# Tuning a minibinder against flavodoxin

The target is bacterial flavodoxin: MAKAIVIYGSTTGSTEELSGSVVEGLTEGGLEVTLKNVVDANVNELKDYEVIVLGSSTWEEGELQDDFIDFHDKMKDVSLTDKKSAVFGLGDSDGYPDTFCKAVDILEEKLKECGAKLIIEGLKIDGDIDDQASNKAKEWALKIAKSI

Starting binder: QIVYSDEENEGFLAELREVLAEARRSGGLRKRRLHRRAKELFEKIAPNPRFKAIAKGIFKPYFQ

Structure prediction before any mutation:
Amino acid sequence: MAKAIVIYGSTTGSTEELSGSVVEGLTEGGLEVTLKNVVDANVNELKDYEVIVLGSSTWEEGELQDDFIDFHDKMKDVSLTDKKSAVFGLGDSDGYPDTFCKAVDILEEKLKECGAKLIIEGLKIDGDIDDQASNKAKEWALKIAKSI
Amino acid sequence: QIVYSDEENEGFLAELREVLAEARRSGGLRKRRLHRRAKELFEKIAPNPRFKAIAKGIFKPYFQ
Repeated sequence: MAKAIVIYGSTTGSTEELSGSVVEGLTEGGLEVTLKNVVDANVNELKDYEVIVLGSSTWEEGELQDDFIDFHDKMKDVSLTDKKSAVFGLGDSDGYPDTFCKAVDILEEKLKECGAKLIIEGLKIDGDIDDQASNKAKEWALKIAKSI
Repeated sequence: QIVYSDEENEGFLAELREVLAEARRSGGLRKRRLHRRAKELFEKIAPNPRFKAIAKGIFKPYFQ
């Protein structure tokens, strides 16, 4: 059974809520899943998992969620060669068309720099989390698990 | 979990508005410190559902 870690950065709880749907999809697909708030995660544990899933909201200027900034910097010291990875996040394309879900792009670039393979297009949820967004995240995560 | 009075929560909301506005016009370590303060204020407010909803609305223009 492949092991996955899901790490999220969340300020008001929306990304945390979305991460629950991601965990549901990975678990339904047969993965053993660990879920962590990024404040509780250590970059050195990433190498213990076959699948690494990161989630962050985007601040208006296209910045990572604040708690994720230090973790992202420390990832420069980690090798994730042969690891499978994916990224999800929330954004608002109407309010921020030029920086929509840039946190997803930032985390994907870092995972590539570490040597990980991005196995699916990043999930960019536009707007508030409703049942449709939750189902989309679950189906996205199920695709990840089925590709392992 | 501390439940603050309405007057205390109104004070936290007022500070939250000021902190987020200042963070928008700041950079570097100052911006990061202001964002951490904003999160701390949200955590103080969050146990009160009515004030939590107001705080989420205050954050909305600053998140995507």

All structures and binding effects here are computed predictions, not experimental measurements.

## 1. R36->L, K39->M and Q64->A

What happens when the binder takes R36->L and K39->M in helix 2, plus Q64->A at its tail?

Prediction: The combination is harmful, and the starting design remains the incumbent. No reliable pose emerges. R36 has no stable contact to lose, but K39 forms a salt bridge with target D67, and Q64 hydrogen-bonds to target T99 and C101. Losing those polar groups may matter, though their effects cannot be separated.

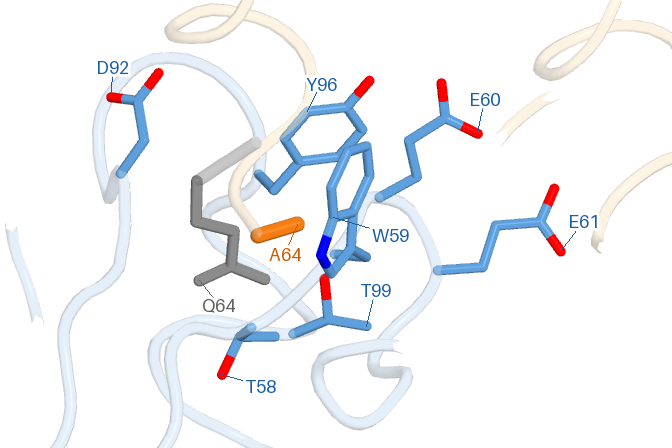
Q64->A near target T58, D92, Y96 and T99, with the old side chain gray, the new one orange and target residues blue. The close-ups each come from a single predicted structure, whose polar contacts are dashed; some don't hold up in repeat predictions, and the text doesn't count them.

## 2. R24->K, K39->G and F59->G

How does the binder fare with R24->K, K39->G and F59->G, one in each helix?

Prediction: Binding is reduced, and the complex cannot be modelled confidently. Lysine keeps the charge that pairs R24 with target E60. The glycines, however, remove the D67 salt bridge and a ring lying against target T11, T12 and W59. Glycine also tends to destabilize helices.

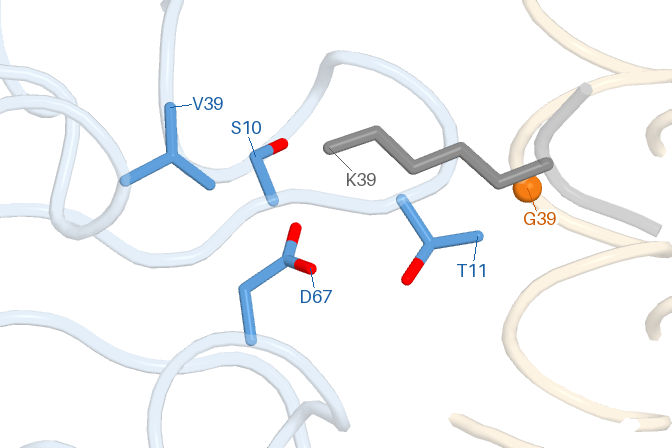
K39->G beside target S10, T11 and D67.

## 3. K60->E

Does reversing a charge in binder helix 3 with K60->E matter?

Prediction: The substitution is harmless, and the incumbent stays. Neither side chain makes lasting contact with the target, which probably explains the tolerance.

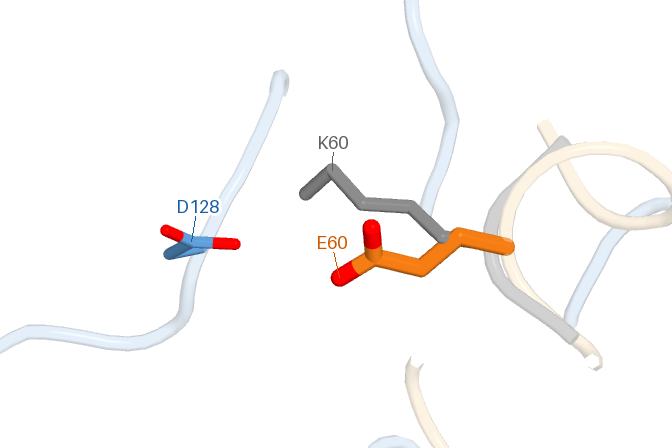
K60->E with target D128.

## 4. F59->Y

What does a hydroxyl add in F59->Y, in binder helix 3?

Prediction: Binding is essentially unchanged, so F59 stays. Tyrosine rests against target T11, T12 and W59 just as phenylalanine does, suggesting that the shared ring does the work.

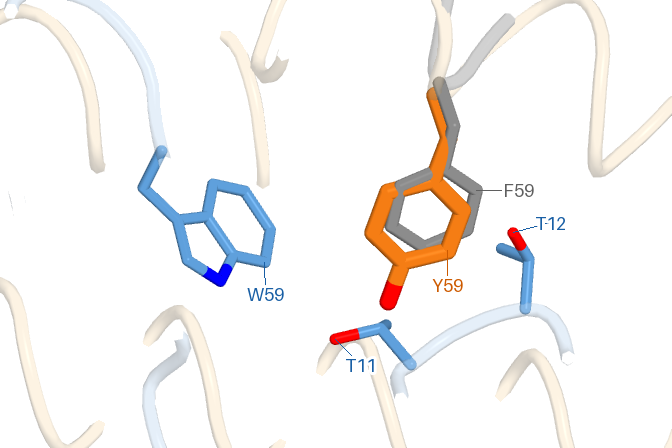
F59->Y beside target T11, T12 and W59.

## 5. R24->W

What follows from R24->W in binder helix 1?

Prediction: The exchange is harmless but is not kept. The salt bridge to target E60 gives way to packing against that residue, while binder L20 and Y62 lose touch with target W59. This charge pair appears dispensable.

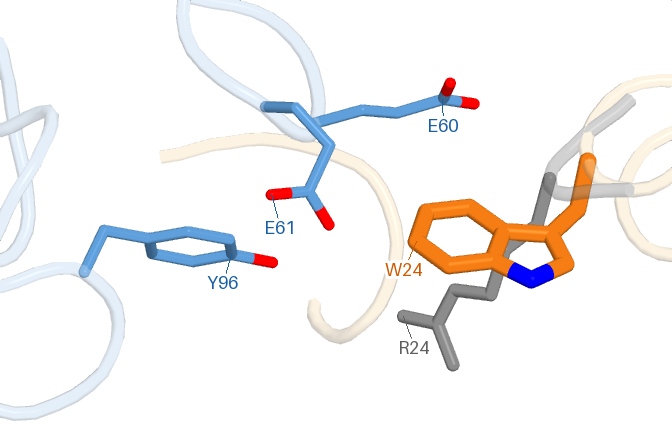
R24->W near target E60, E61 and Y96.

## 6. Y62->H

How does Y62->H, a smaller ring in the binder's tail, compare?

Prediction: Binding is about unchanged, and Y62 stays. Histidine gives up the packing on target W59 but retains the backbone-to-backbone hydrogen bond with target E60. The main chain may matter more here than the ring.

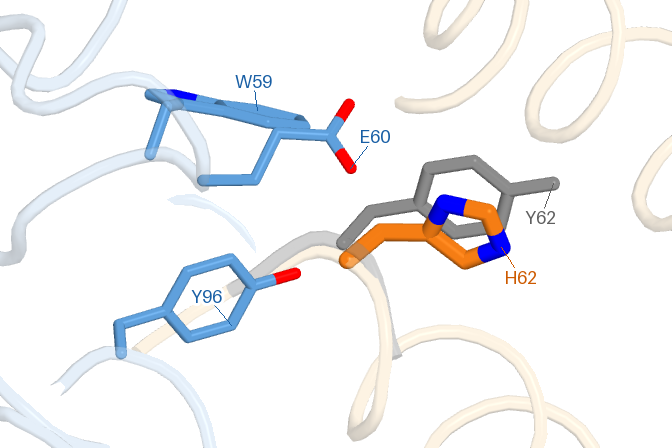
Y62->H near target W59, E60 and Y96.

## 7. K39->R, Y62->W and F63->W

What if the binder takes K39->R in helix 2 with Y62->W and F63->W in the tail?

Prediction: Together they are harmful, leaving the pose uncertain. In the incumbent, Y62 and F63 both lean on target W59, and F63 also meets T11 and T12. Adjacent tryptophans may crowd this space, but no single substitution can be blamed.

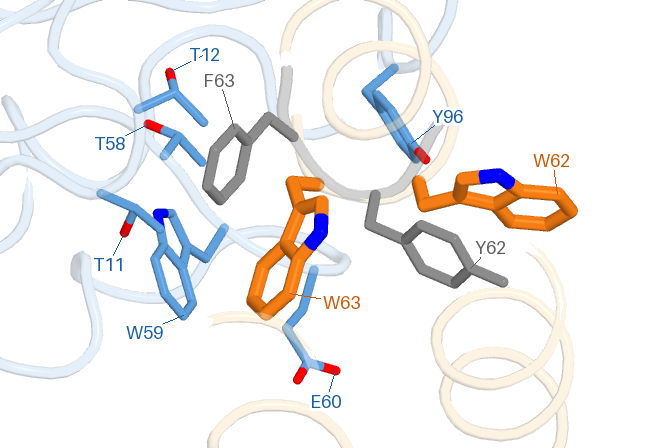
Y62->W and F63->W around target T11, T12, W59 and E60.

## 8. L20->Y

What is the effect of L20->Y in binder helix 1?

Prediction: Binding is reduced, with no dependable pose. Leucine sits against target W59, and a longer, rigid tyrosine may fit poorly there or disturb the binder's own fold.

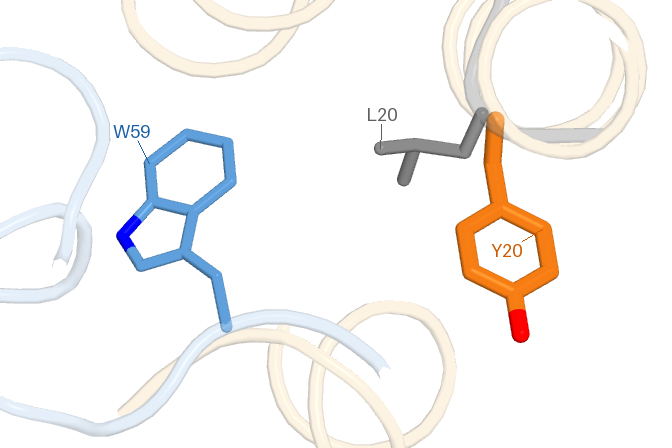
L20->Y beside target W59.

## 9. H35->S, K39->R and F59->Q

How do H35->S and K39->R in binder helix 2 combine with F59->Q in helix 3?

Prediction: The set is harmful, and the binder cannot be placed confidently. H35 and F59 both touch target W59, and H35 hydrogen-bonds to target D66. Replacing both rings with polar side chains plausibly uncovers the tryptophan, though K39->R could contribute too.

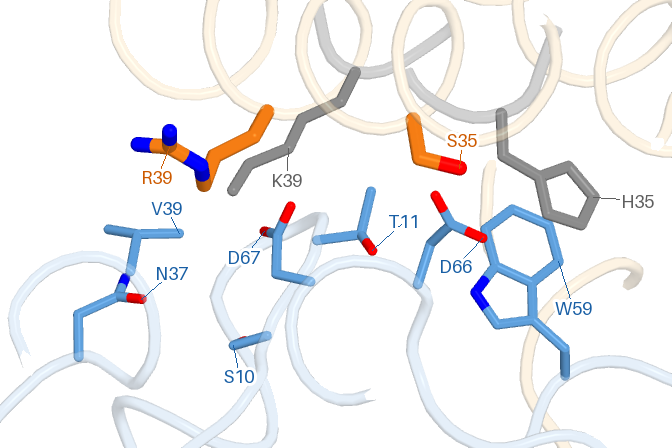
H35->S and K39->R near target T11, W59, D66 and D67.

## 10. F63->E

What happens when F63->E puts an acid in the binder's tail?

Prediction: Binding is improved, and this variant becomes the incumbent. Phenylalanine packs on target T11, T12 and W59. Glutamate keeps the W59 contact, adds packing on S57 and hydrogen-bonds to T12 and S57. The gain could come from those bonds or from relieving the bulk of the ring.

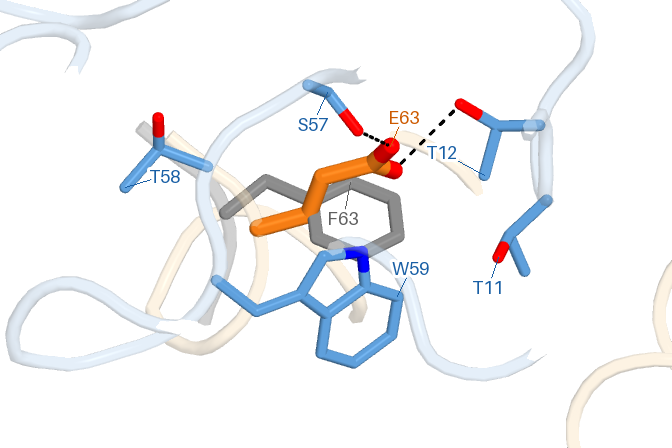
F63->E among target T11, T12, S57 and W59.

## 11. E63->L

How does nonpolar E63->L compare at the same binder position?

Prediction: It is very helpful and is carried forward. Leucine gives up the hydrogen bonds to target T12 and S57 and nestles against T11 and W59. Binder K39 and Q64 gain hydrogen bonds to the backbones of target S10 and W59, respectively. Since leucine beats glutamate, which beats phenylalanine, the site seems to favor a medium-sized side chain, preferably hydrophobic.

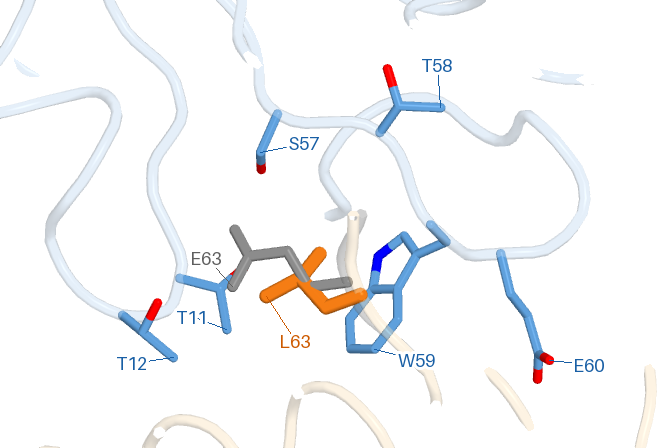
E63->L among target T11, T12, S57 and W59.

## 12. R32->Y

What comes of R32->Y in binder helix 2?

Prediction: Binding is roughly unchanged, so R32 remains. Tyrosine loses the salt bridge to target D70, keeps contact with I69 and adds packing on D66. New salt bridges from binder K31 to target E63 and binder R36 to target D67 may compensate.

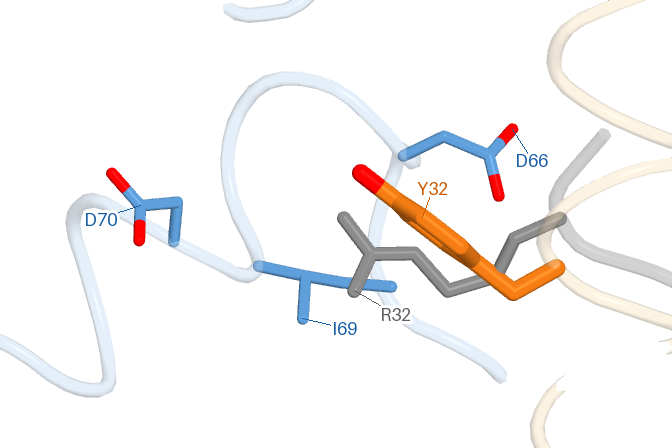
R32->Y near target D66, I69 and D70.

## 13. Q64->M

What does Q64->M do at the binder's C-terminus?

Prediction: Binding is sharply reduced. Glutamine hydrogen-bonds to target T99 and to the backbones of W59, D92, T99 and C101. Methionine packs on target G91, D92 and G127, but keeps only the main-chain hydrogen bond to T58. It is similar in size yet lacks an amide, so the polar network is probably what counts.

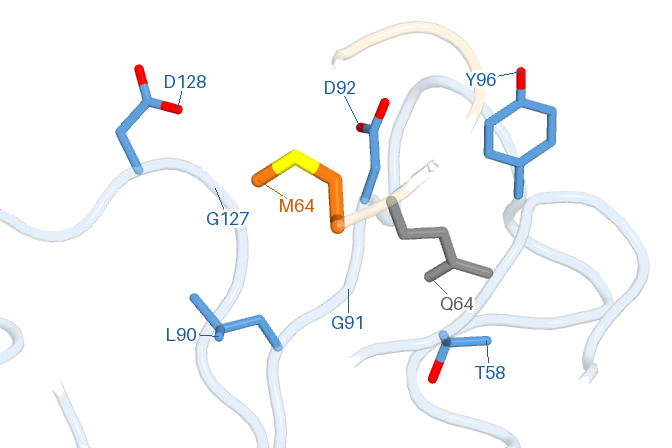
Q64->M near target T58, G91, D92, Y96 and G127.

## 14. P61->Y

How does the binder's tail respond to P61->Y?

Prediction: The substitution is very harmful, and no trustworthy pose remains. The backbone of P61 hydrogen-bonds to target Y96. Proline's rigidity may hold the tail in shape for this and neighboring contacts, a restraint tyrosine cannot supply.

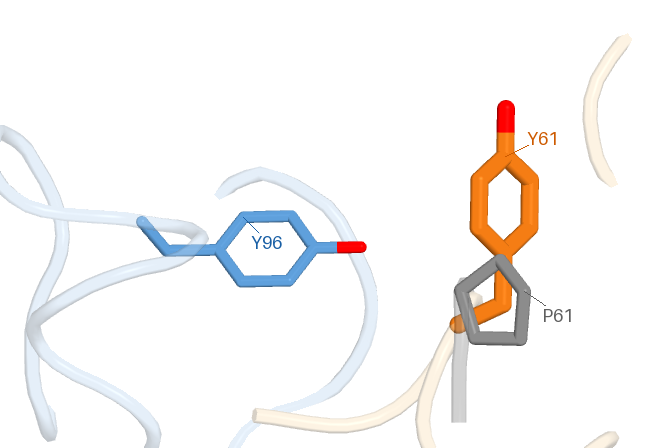
P61->Y beside target Y96.

## 15. H35->R, R36->Y and K44->L

What results from H35->R, R36->Y and K44->L, all in binder helix 2?

Prediction: Binding is improved, and all three enter the incumbent. Arginine 35 retains histidine's packing on target W59 and D66 and forms salt bridges with target E61, E63 and D66. Positions 36 and 44 have no persistent target contact before or after. A long cation suits this acidic patch, but the variant does not isolate its contribution.

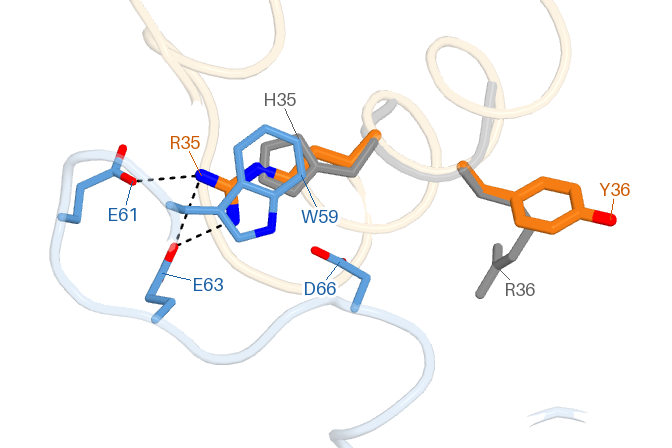
H35->R and R36->Y with target W59, E61, E63 and D66.

## 16. L20->Y

Does L20->Y behave differently in binder helix 1 of the current incumbent?

Prediction: It is strongly harmful, again without a reliable pose. L20 now only grazes target W59, so lost contact hardly explains the result. Crowding or a disturbed binder fold remains plausible.

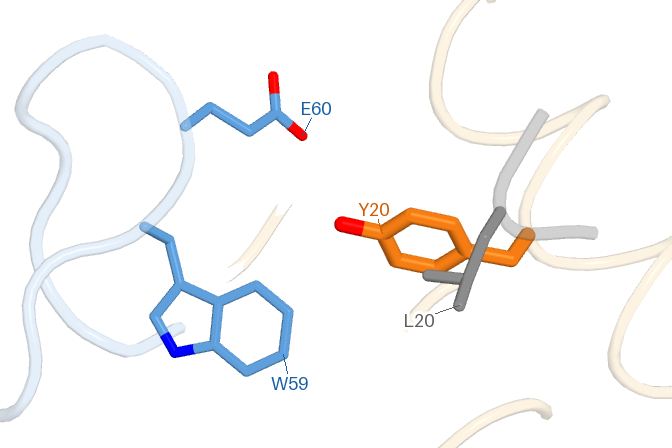
L20->Y near target W59 and E60.

## 17. F59->L

What happens when F59->L puts an aliphatic side chain in binder helix 3?

Prediction: Binding is greatly reduced. Leucine reaches target T12 but no longer T11 or W59, and binder K56 loses its hydrogen bond to target S14. Given that tyrosine is tolerated, an aromatic ring seems necessary to span this surface.

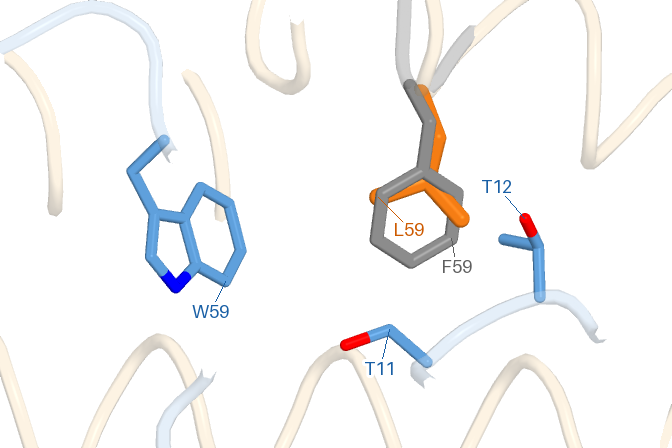
F59->L beside target T11, T12 and W59.

## 18. L63->S

How does the small, polar L63->S fare in the binder's tail?

Prediction: It is very harmful. Serine still touches target W59 but loses T11, and the binder's salt bridges to target E60 and E61 rearrange. Serine is probably too short either to fill leucine's space or to make glutamate's hydrogen bonds.

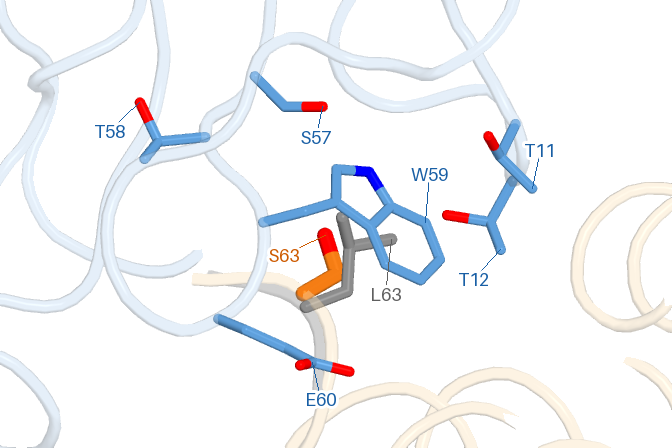
L63->S among target T11, T12, S57 and W59.

## 19. F42->M

What does F42->M change in binder helix 2?

Prediction: The swap is harmless, and the incumbent keeps F42. Both side chains rest on target T12, suggesting that this contact needs nonpolar bulk but no ring.

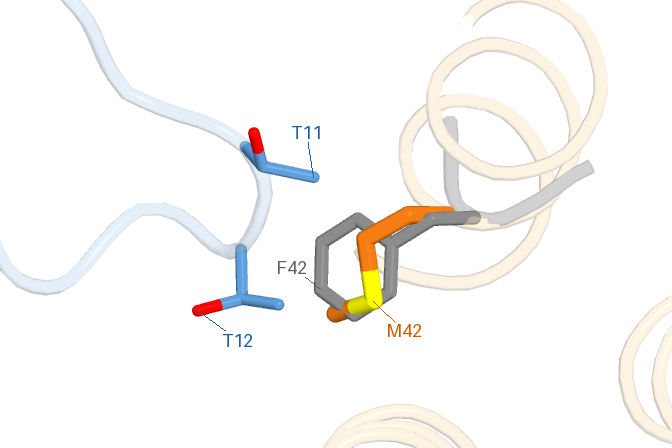
F42->M near target T11 and T12.

## What flavodoxin wants from a binder

The best design carries H35->R, R36->Y, K44->L and F63->L. Its predicted binding is greatly improved over the start, and its interface is modelled with confidence.

Final binder: QIVYSDEENEGFLAELREVLAEARRSGGLRKRRLRYRAKELFELIAPNPRFKAIAKGIFKPYLQ

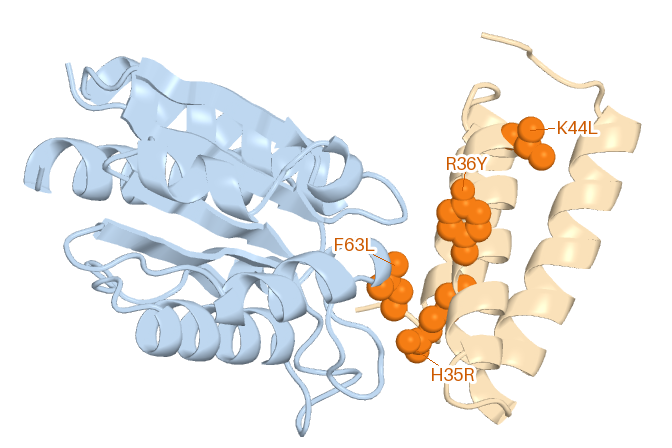
The final complex, with the target pale blue, the binder pale orange and side chains that differ from the start as orange spheres.

The predictions favor covering target T11, T12 and W59 with well-sized nonpolar groups: an aromatic ring at binder position 59 and leucine at 63. In the binder's tail, they favor proline at 61 and glutamine at 64, whose amide can hydrogen-bond within the target's loops.

Positive side chains complement the target's acids, with binder R35 facing E61, E63 and D66, and binder K39 facing D67, although substitutions at these positions are only assessed in combination. Binder positions 24, 32, 42, 60 and 62 each tolerate the single substitution tried.

The predictions argue against tyrosine at binder position 20 or 61, leucine at 59, serine at 63 and methionine at 64. Hydrophobicity alone is not enough: each side chain needs the size, shape and hydrogen-bonding ability to suit its own patch of the target.